# A minibinder for a Bradyrhizobium nuclease family protein

A tryptophan in a loop marks one end of the binding site on this target, a PD-(D/E)XK nuclease family protein from Bradyrhizobium. From there the site runs along helices to a group of strands. The binder, 78 residues long, meets it mainly with its first and third helices.

Target: ARAVLGYLARNADGWSEQEQAALVDQVLGLIADPRFAAVFAPGSRAEVSIVGRLERPGQPKALVSGQIDRLVVTPTDVLIVDFKTNHAPPRTAAEAPRGYVRQLALYRAVLARLYPQLPVRAALLWTETTEIMEISASALDAALA

Starting binder: SYTEEEKKQIAKEALEELLKELEEALMALYHKLVDVIFDPKAAKEAAKKGVTEKTLKELIKRVKSIMSLTERMIEALQ

A model of the two together, with the target as the first chain:
């Protein structure tokens, strides 16, 4: 919040009056919104690094490593979410890039060993549209076949 | 008593810092959105402060709009 006020003070001259006024008005409206401030309350927001070996019957051992944008663990589920910045994201899970689905499937397989009593689910968040697309367990299984 | 070139550089640096702050805010909003959609305990706590899936999507849209304006103003100073 204080950093935003500093930006406003430093932006006094050199811009069109219309663009400057619009920027100032929108920033002030945002920082004045108590719902915006509430988002920064304490809580988990950390990216999760994952490294593990994938061992499946009848297949070579595989090293799986990567960074999961968000991991959610509840009493009933584990959810992996990766954020994707693609333009014009796919509309359905069947259209999701196969490499993305395979990566989620590999993460899920590793996490299933860590959480053997919980189902592990996976989703993509498309940042362009702010759409969350869950990838079914069957699609994730198929990606590893 | 700043030259016109110095005024442009000061304005550009301020806008770039604002853009960085907005990008951090946007990431925090995405994280909270995932929490609210998929973690019932987090959703309940957030709702006490008026933070829901709907309000988060509204805030994300507002932040993106401000980022777009900021980017255009940086470009205009090139």
């Amino acid at each position: 919040a204080r950093a935003v006020l500093g930006y406003l003070a430093r932006n006094a001259d050199g811009w069109s009056e219309q663009e400057q006024a619009a920027l100032v008005d929108q920033v002030l409206g945002l920082i004045a919104d108590p719902r915006f401030a509430a988002v920064f309350a304490p809580g988990s927001r950390a990216e999760v690094s994952i490294v593990g070996r994938l061992e499946r019957p009848g297949q070579p051992k595989a090293l799986v490593s990567g960074q999961i944008d968000r991991l959610v663990v509840t009493p009933t589920d584990v959810l992996i979410v990766d954020f994707k910045t693609n333009h014009a994201p796919p509309r359905t899970a069947a259209e999701a890039p196969r490499g993305y689905v395979r990566q989620l499937a590999l993460y899920r397989a590793v996490l299933a060993r860590l959480y053997p009593q919980l189902p592990v689910r996976a989703a993509l968040l498309w940042t362009e549209t702010t759409e969350i697309m869950e990838i079914s367990a069957s699609a994730l299984d198929a990606a590893l076949a | 008593s700043y030259t016109e070139e110095e005024k442009k550089q000061i304005a550009k640096e301020a806008l770039e810092e604002l853009l960085k702050e907005l990008e951090e805010a946007l990431m925090a909003l995405y994280h909270k959105l995932v929490d609210v959609i998929f973690d019932p305990k987090a959703a309940k706590e957030a709702a006490k402060k008026g933070v829901t899936e709907k309000t988060l999507k509204e805030l994300i849209k507002r932040v993106k709009s401000i980022m777009s304006l900021t980017e255009r103003m940086i470009e205009a100073l090139q």

All structures and effects on binding here are computed, not measured. Every replacement is in the binder. Each mutant is built from and compared with the reference, the best design so far.

## The long helices and a connecting loop

Does V51I help or hurt binding?

Prediction: Neither. This binder loop position trades contact with target R35 for contact with target A38, apparently an even exchange. V51 stays.

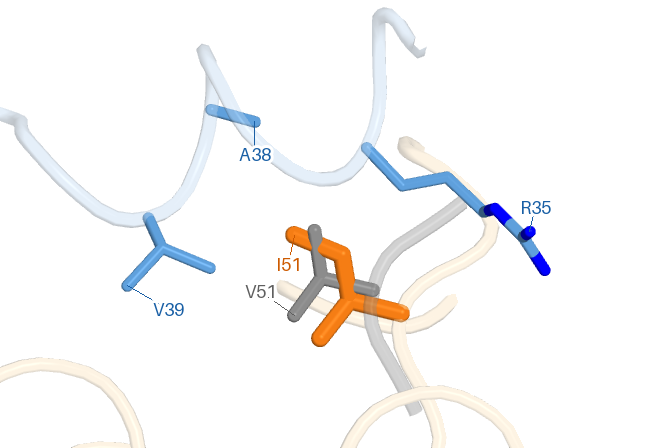
V51I with target R35, A38 and V39; in close-ups the old side chain is gray, the new one orange and the target's residues blue. Each close-up shows one of several predicted models, with close polar atoms joined by dashes; the text counts only contacts that most of the models share.

Is binding impaired by L56V with L77D?

Prediction: Yes, severely, and both are dropped. In the third helix, binder L56 only grazes target V39, while L77 rests on target W15. The mutant has no reliable pose. A charge may suit the tryptophan's ring poorly, but the replacements cannot be separated.

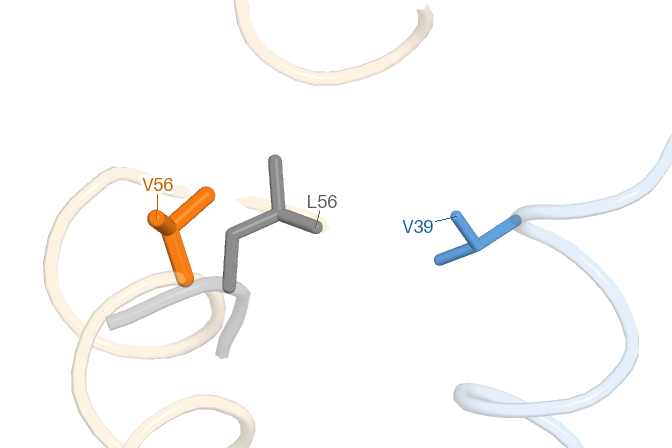
L56V overlaid on the reference pose, with target V39.

Is binding lost with A25I and F38L?

Prediction: It declines, so neither is kept. In the first helix, binder A25 lies against target F36 and F40, and F38 against target L79 and I132. With no dependable pose, crowding at 25 and reduced packing at 38 both remain possible.

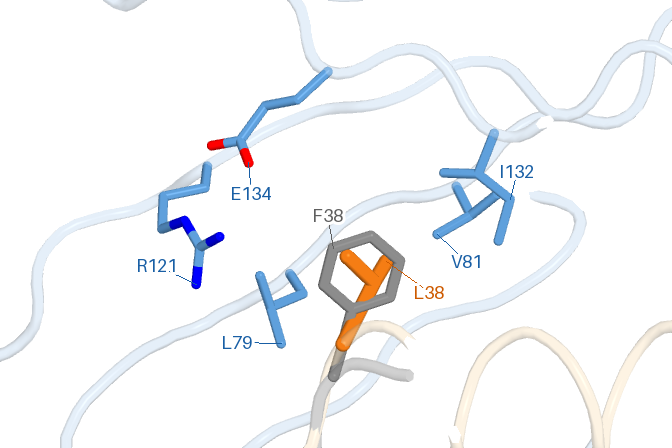
F38L with target L79, V81 and I132.

What is the expected effect of K64E with I66L?

Prediction: Weaker binding, and the reference stands. Binder K64 hydrogen-bonds to target T130 and the backbone of T127 and E128; glutamate, which cannot donate such bonds, merely brushes T127. Leucine at 66 keeps isoleucine's contacts with target Q26, V27 and L30. The lysine's loss seems the likelier cause, though it is not tested alone.

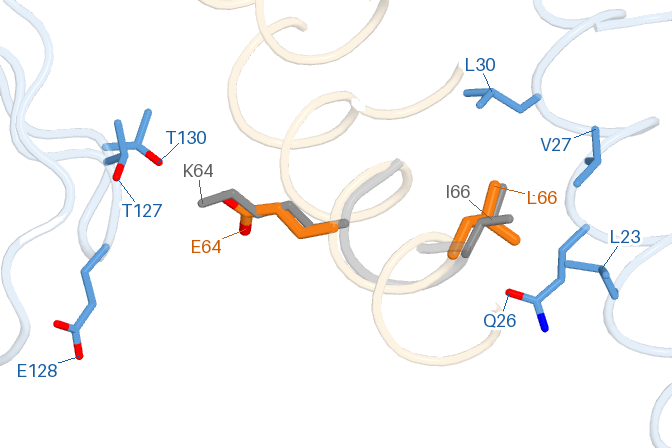
I66L and K64E with target Q26, V27, L30, T127, E128 and T130.

Does L15M help or harm binding?

Prediction: It harms binding greatly and is discarded. Binder L15, in the first helix, sits against target W15, and the mutant finds no convincing pose. Methionine is also hydrophobic, so leucine's branched shape may be what matters.

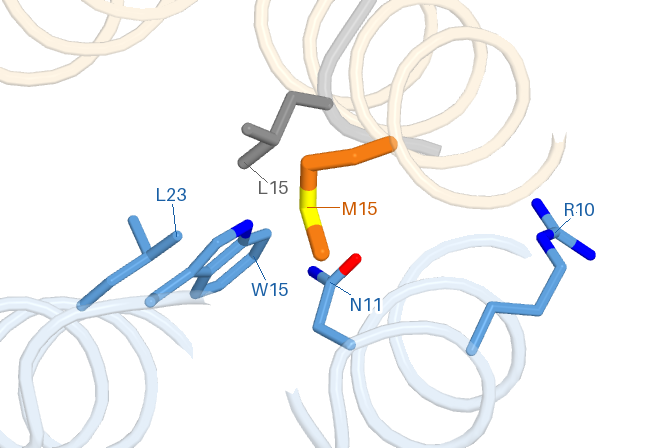
L15M overlaid on the reference pose, with target W15 and L23.

Does I66N damage the interface?

Prediction: No, it likely benefits binding, and this mutant becomes the reference. Isoleucine touches target Q26, V27 and L30, while the smaller, polar asparagine keeps only V27. The contacts do not explain the gain.

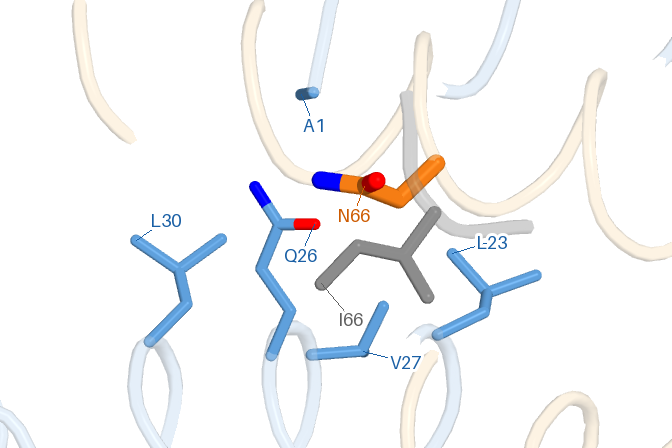
I66N with target L23, Q26, V27 and L30.

## The middle of the interface

Does Y30F with Q78N help or hurt?

Prediction: It hurts, and the pair is set aside. Binder Y30, in the first helix, lies on target F83, L125 and T127. Phenylalanine adds T130, but neighboring binder H31 loses its hydrogen bond to target R70. The binder's last residue, 78, makes no lasting contact in either form.

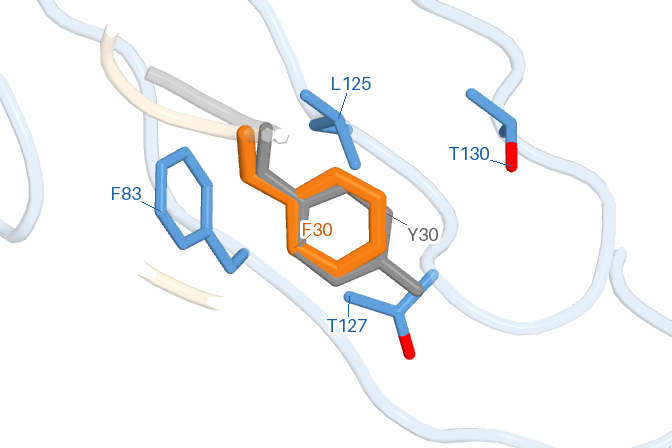
Y30F with target F83, L125, T127 and T130.

Is binding impaired by E21A?

Prediction: No, it is preserved. Binder E21, in the first helix, only skims target I31, so there is probably little to lose. Alanine makes no regular contact, and binder N66 picks up target L23. The reference is unchanged.

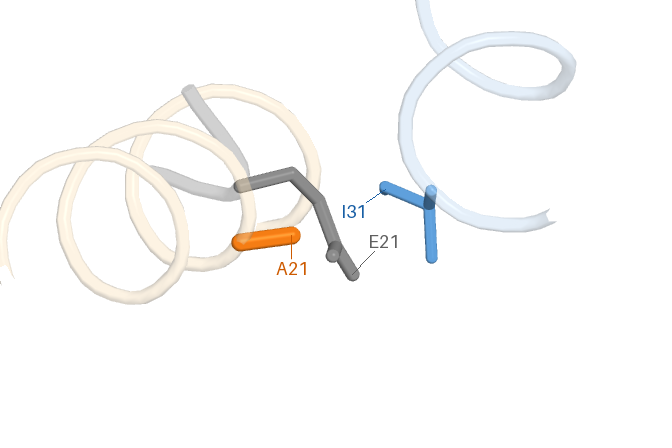
E21A with target I31.

Is binding lost with Y30F alone?

Prediction: It declines, so tyrosine stays. The ring again adds target T130, and binder H31 again loses its bond to target R70. Q78N is therefore not needed for the earlier decline.

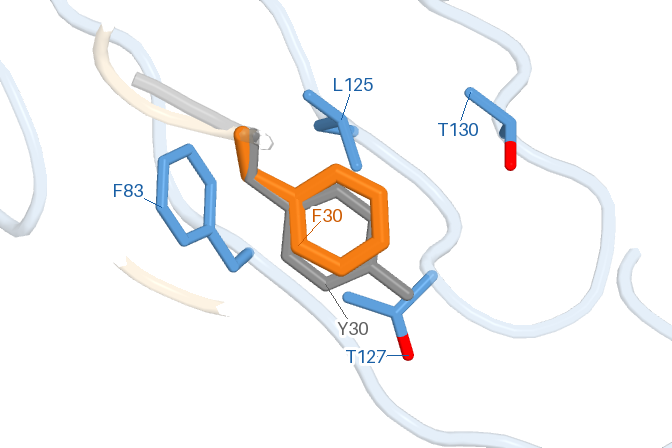
Y30F with target F83, L125, T127 and T130.

What effect should Y30W have?

Prediction: It diminishes binding and is not kept. Tryptophan retains target F83, L125 and T127, but the bond from binder H31 to target R70 disappears. Farther off, binder R72 forms a salt bridge with target E19, and binder E4 nears the like-charged target D13. In this reference, changing the ring seems to disturb its neighbor.

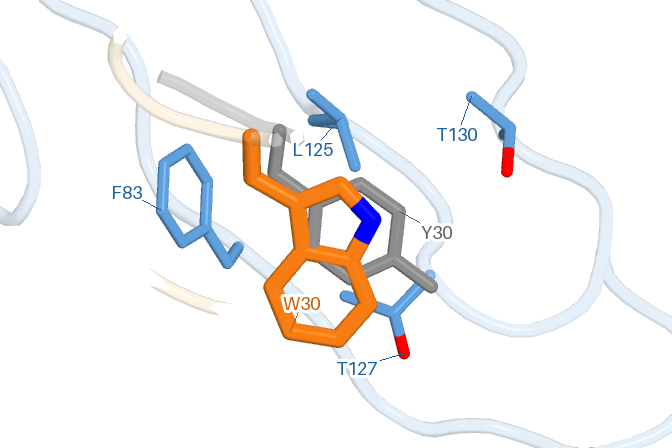
Y30W with target F83, L125, T127 and T130.

Does V34W help or harm?

Prediction: It does great harm, and valine stays. Binder V34, in the first helix, fits against target R70 and V81. The mutant has no trustworthy pose, probably because so large a ring lacks room against these strands.

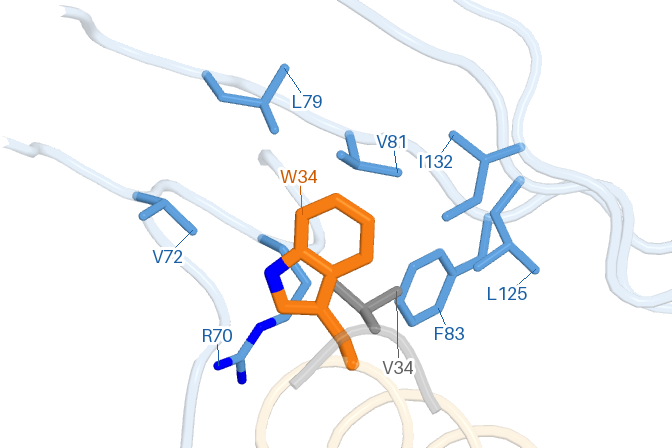
V34W with target R70, V72, V81 and F83.

Does R62E damage the interface?

Prediction: Yes, binding likely suffers, so R62 remains. This third-helix arginine leans on target L30 close to the like-charged R35. Glutamate forms a salt bridge with R35 but gives up L30, and binder H31 loses its bond to target R70. The new charge pair apparently cannot repay those losses.

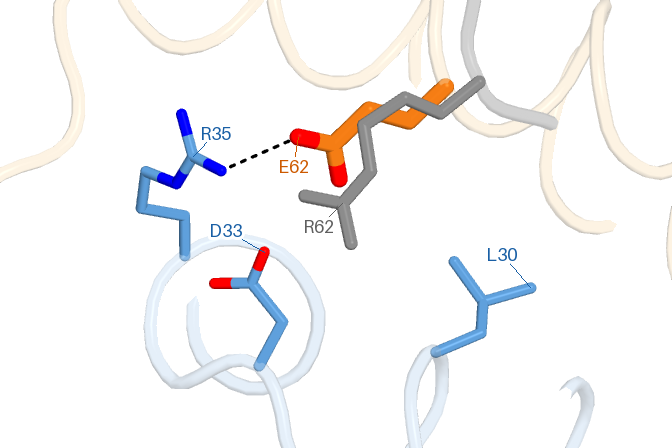
R62E with target L30, D33 and R35.

Do L15V, H31L and K32N together help or hurt?

Prediction: They hurt badly, and none is kept. In the reference, binder L15 meets target W15, and K32 meets target V39. Binder H31 lies against target R45, R70 and F83, hydrogen-bonding to R70. The mutant has no credible pose, and blame cannot be assigned to one replacement.

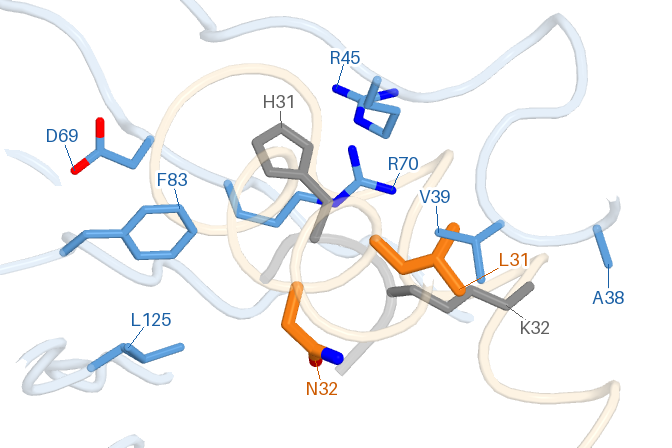
H31L and K32N overlaid on the reference pose, with target V39, R45, R70 and F83.

## The target's helices and the tryptophan loop

Is binding impaired by Y30F, L59Q and L69R together?

Prediction: Not at all; it is enhanced, and all three enter the reference. Binder F30 adds target T130 as before. In the third helix, Q59 keeps leucine's contact with target F36 and hydrogen-bonds to the backbone of target L30. Binder R69 likewise keeps target L23 and bonds to target Q26.

Long polar side chains can pack with their stems and bond with their tips. Since Y30F alone is unfavorable, the gain plausibly comes from one or both of these, though neither is isolated.

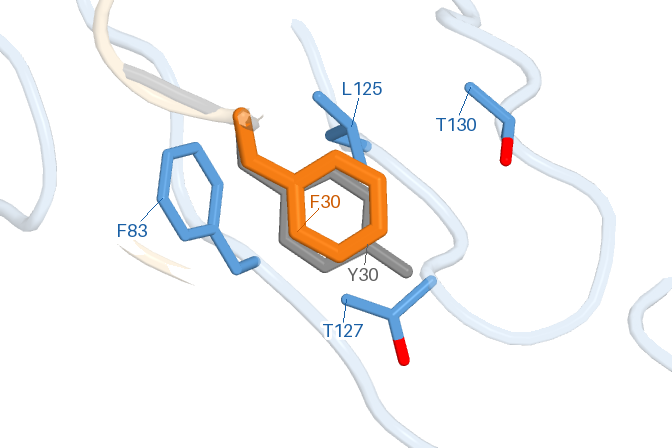
Y30F with target F83, L125, T127 and T130.

Is binding lost with H31N, Q59F and T70V?

Prediction: It declines, and all are dropped. Binder N31 keeps target R70 and F83 but no longer reaches R45. Binder F59 spreads over target L30, D33, R35 and F36 but cannot make glutamine's hydrogen bond. Binder V70 settles on target L23, which threonine only grazes. The added packing may not offset the losses.

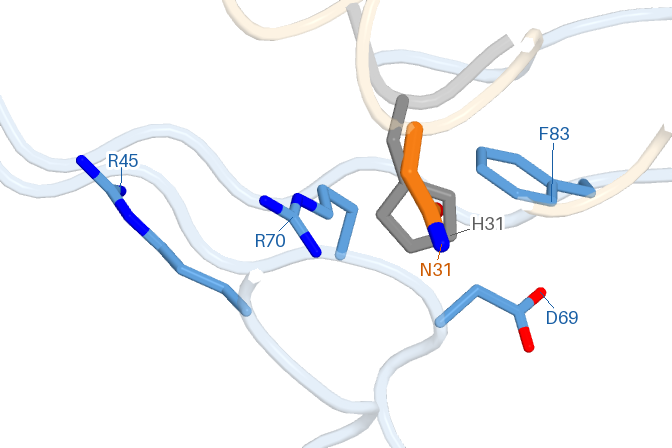
H31N with target R45, R70 and F83.

What is expected of K49G with A76I?

Prediction: Essentially no effect, so the reference stands. Position 49, in the binder's second helix, just brushes target R35 either way. In the third helix, binder A76 grazes target A12, and isoleucine finds no steady partner. Both positions appear peripheral.

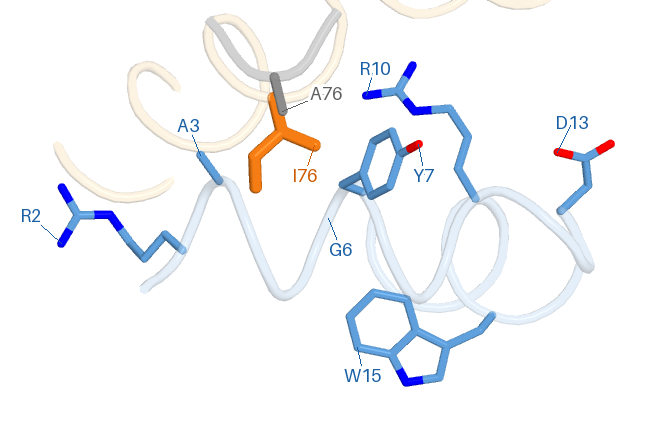
A76I with target R10, D13 and W15.

Does R72P help or harm?

Prediction: Neither, really, and it is not adopted. Binder R72 has no consistent contact, and proline only skims target W15. Proline often disrupts helices, but this spot near the end of the third seems to tolerate it.

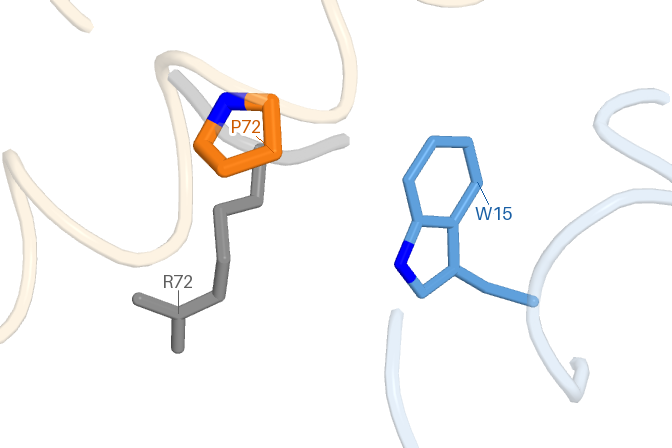
R72P with target W15.

Does K7R with A14D damage the interface?

Prediction: No, it likely benefits binding, and both join the reference. In the first helix, binder K7 touches target Y7 near the like-charged R10, whereas arginine forms a salt bridge with target E17. Position 14 leaves target V4 and lightly touches Q20. Binder A11 gains target W15 and a backbone hydrogen bond to Q20, and binder L15 also reaches Q20. This stretch seems to reseat, though neither replacement earns sole credit.

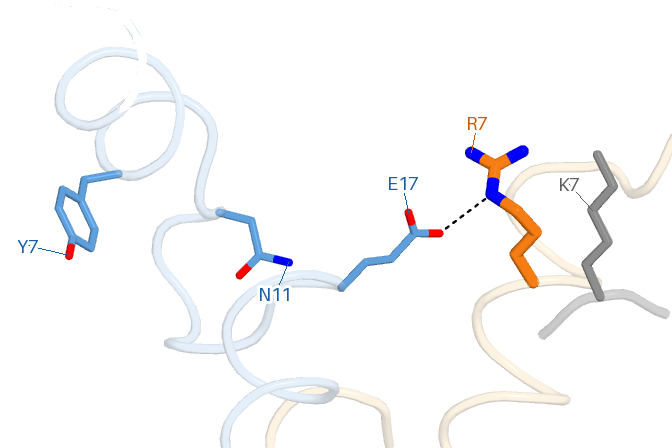
K7R with target Y7, N11 and E17.

Does K49R with M73K help or hurt?

Prediction: It hurts, and both are discarded. Binder position 49 still only brushes target R35. Binder M73, in the third helix, lies across target W15, E19, Q20 and L23. Lysine gains a salt bridge with E19 but leaves W15, and binder N66 loses a hydrogen bond to target Q26. Hydrophobic contact with the tryptophan may be worth more than the charge pair.

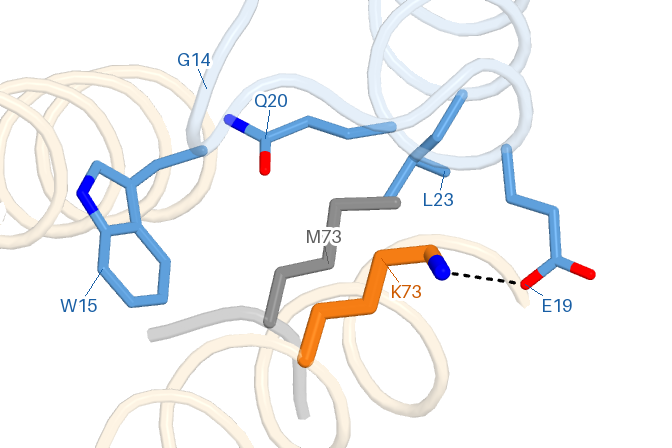
M73K with target W15, E19, Q20 and L23.

## The whole interface

The best design carries K7R, A14D, Y30F, L59Q, I66N and L69R. It is predicted to bind far better than the start, with a confidently modelled interface.

Final binder: SYTEEERKQIAKEDLEELLKELEEALMALFHKLVDVIFDPKAAKEAAKKGVTEKTLKEQIKRVKSNMSRTERMIEALQ

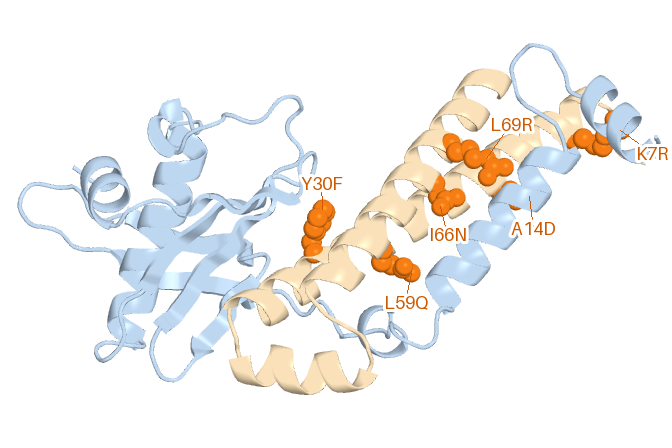
The final complex, with the target pale blue, the binder pale orange and side chains that differ from the start as orange spheres.

The predictions favor hydrophobic binder residues around target W15, namely M73 and L77, with leucine retained at 15 nearby. Against the target's strands they favor an aromatic ring at binder 30, histidine at 31, a compact valine at 34 and phenylalanine at 38. Binder D35, never varied, pairs with target R70, and K64 supplies hydrogen bonds to the target loop around T127.

Along the target's helices, the favored side chains combine packing with polar bonds: binder Q59 to the backbone of target L30, and binder N66 and R69 to target Q26. Binder R7 adds a salt bridge to target E17. Apart from 15, 30, 34 and 66, these preferences rest on combined replacements or contacts alone.

The predictions argue against tryptophan at binder 30 or 34, methionine at 15, and trading packing for a salt bridge, as at 62 and probably 73. Binder positions 21, 49, 51, 72 and 76 tolerate the replacements tried, with no expected gain.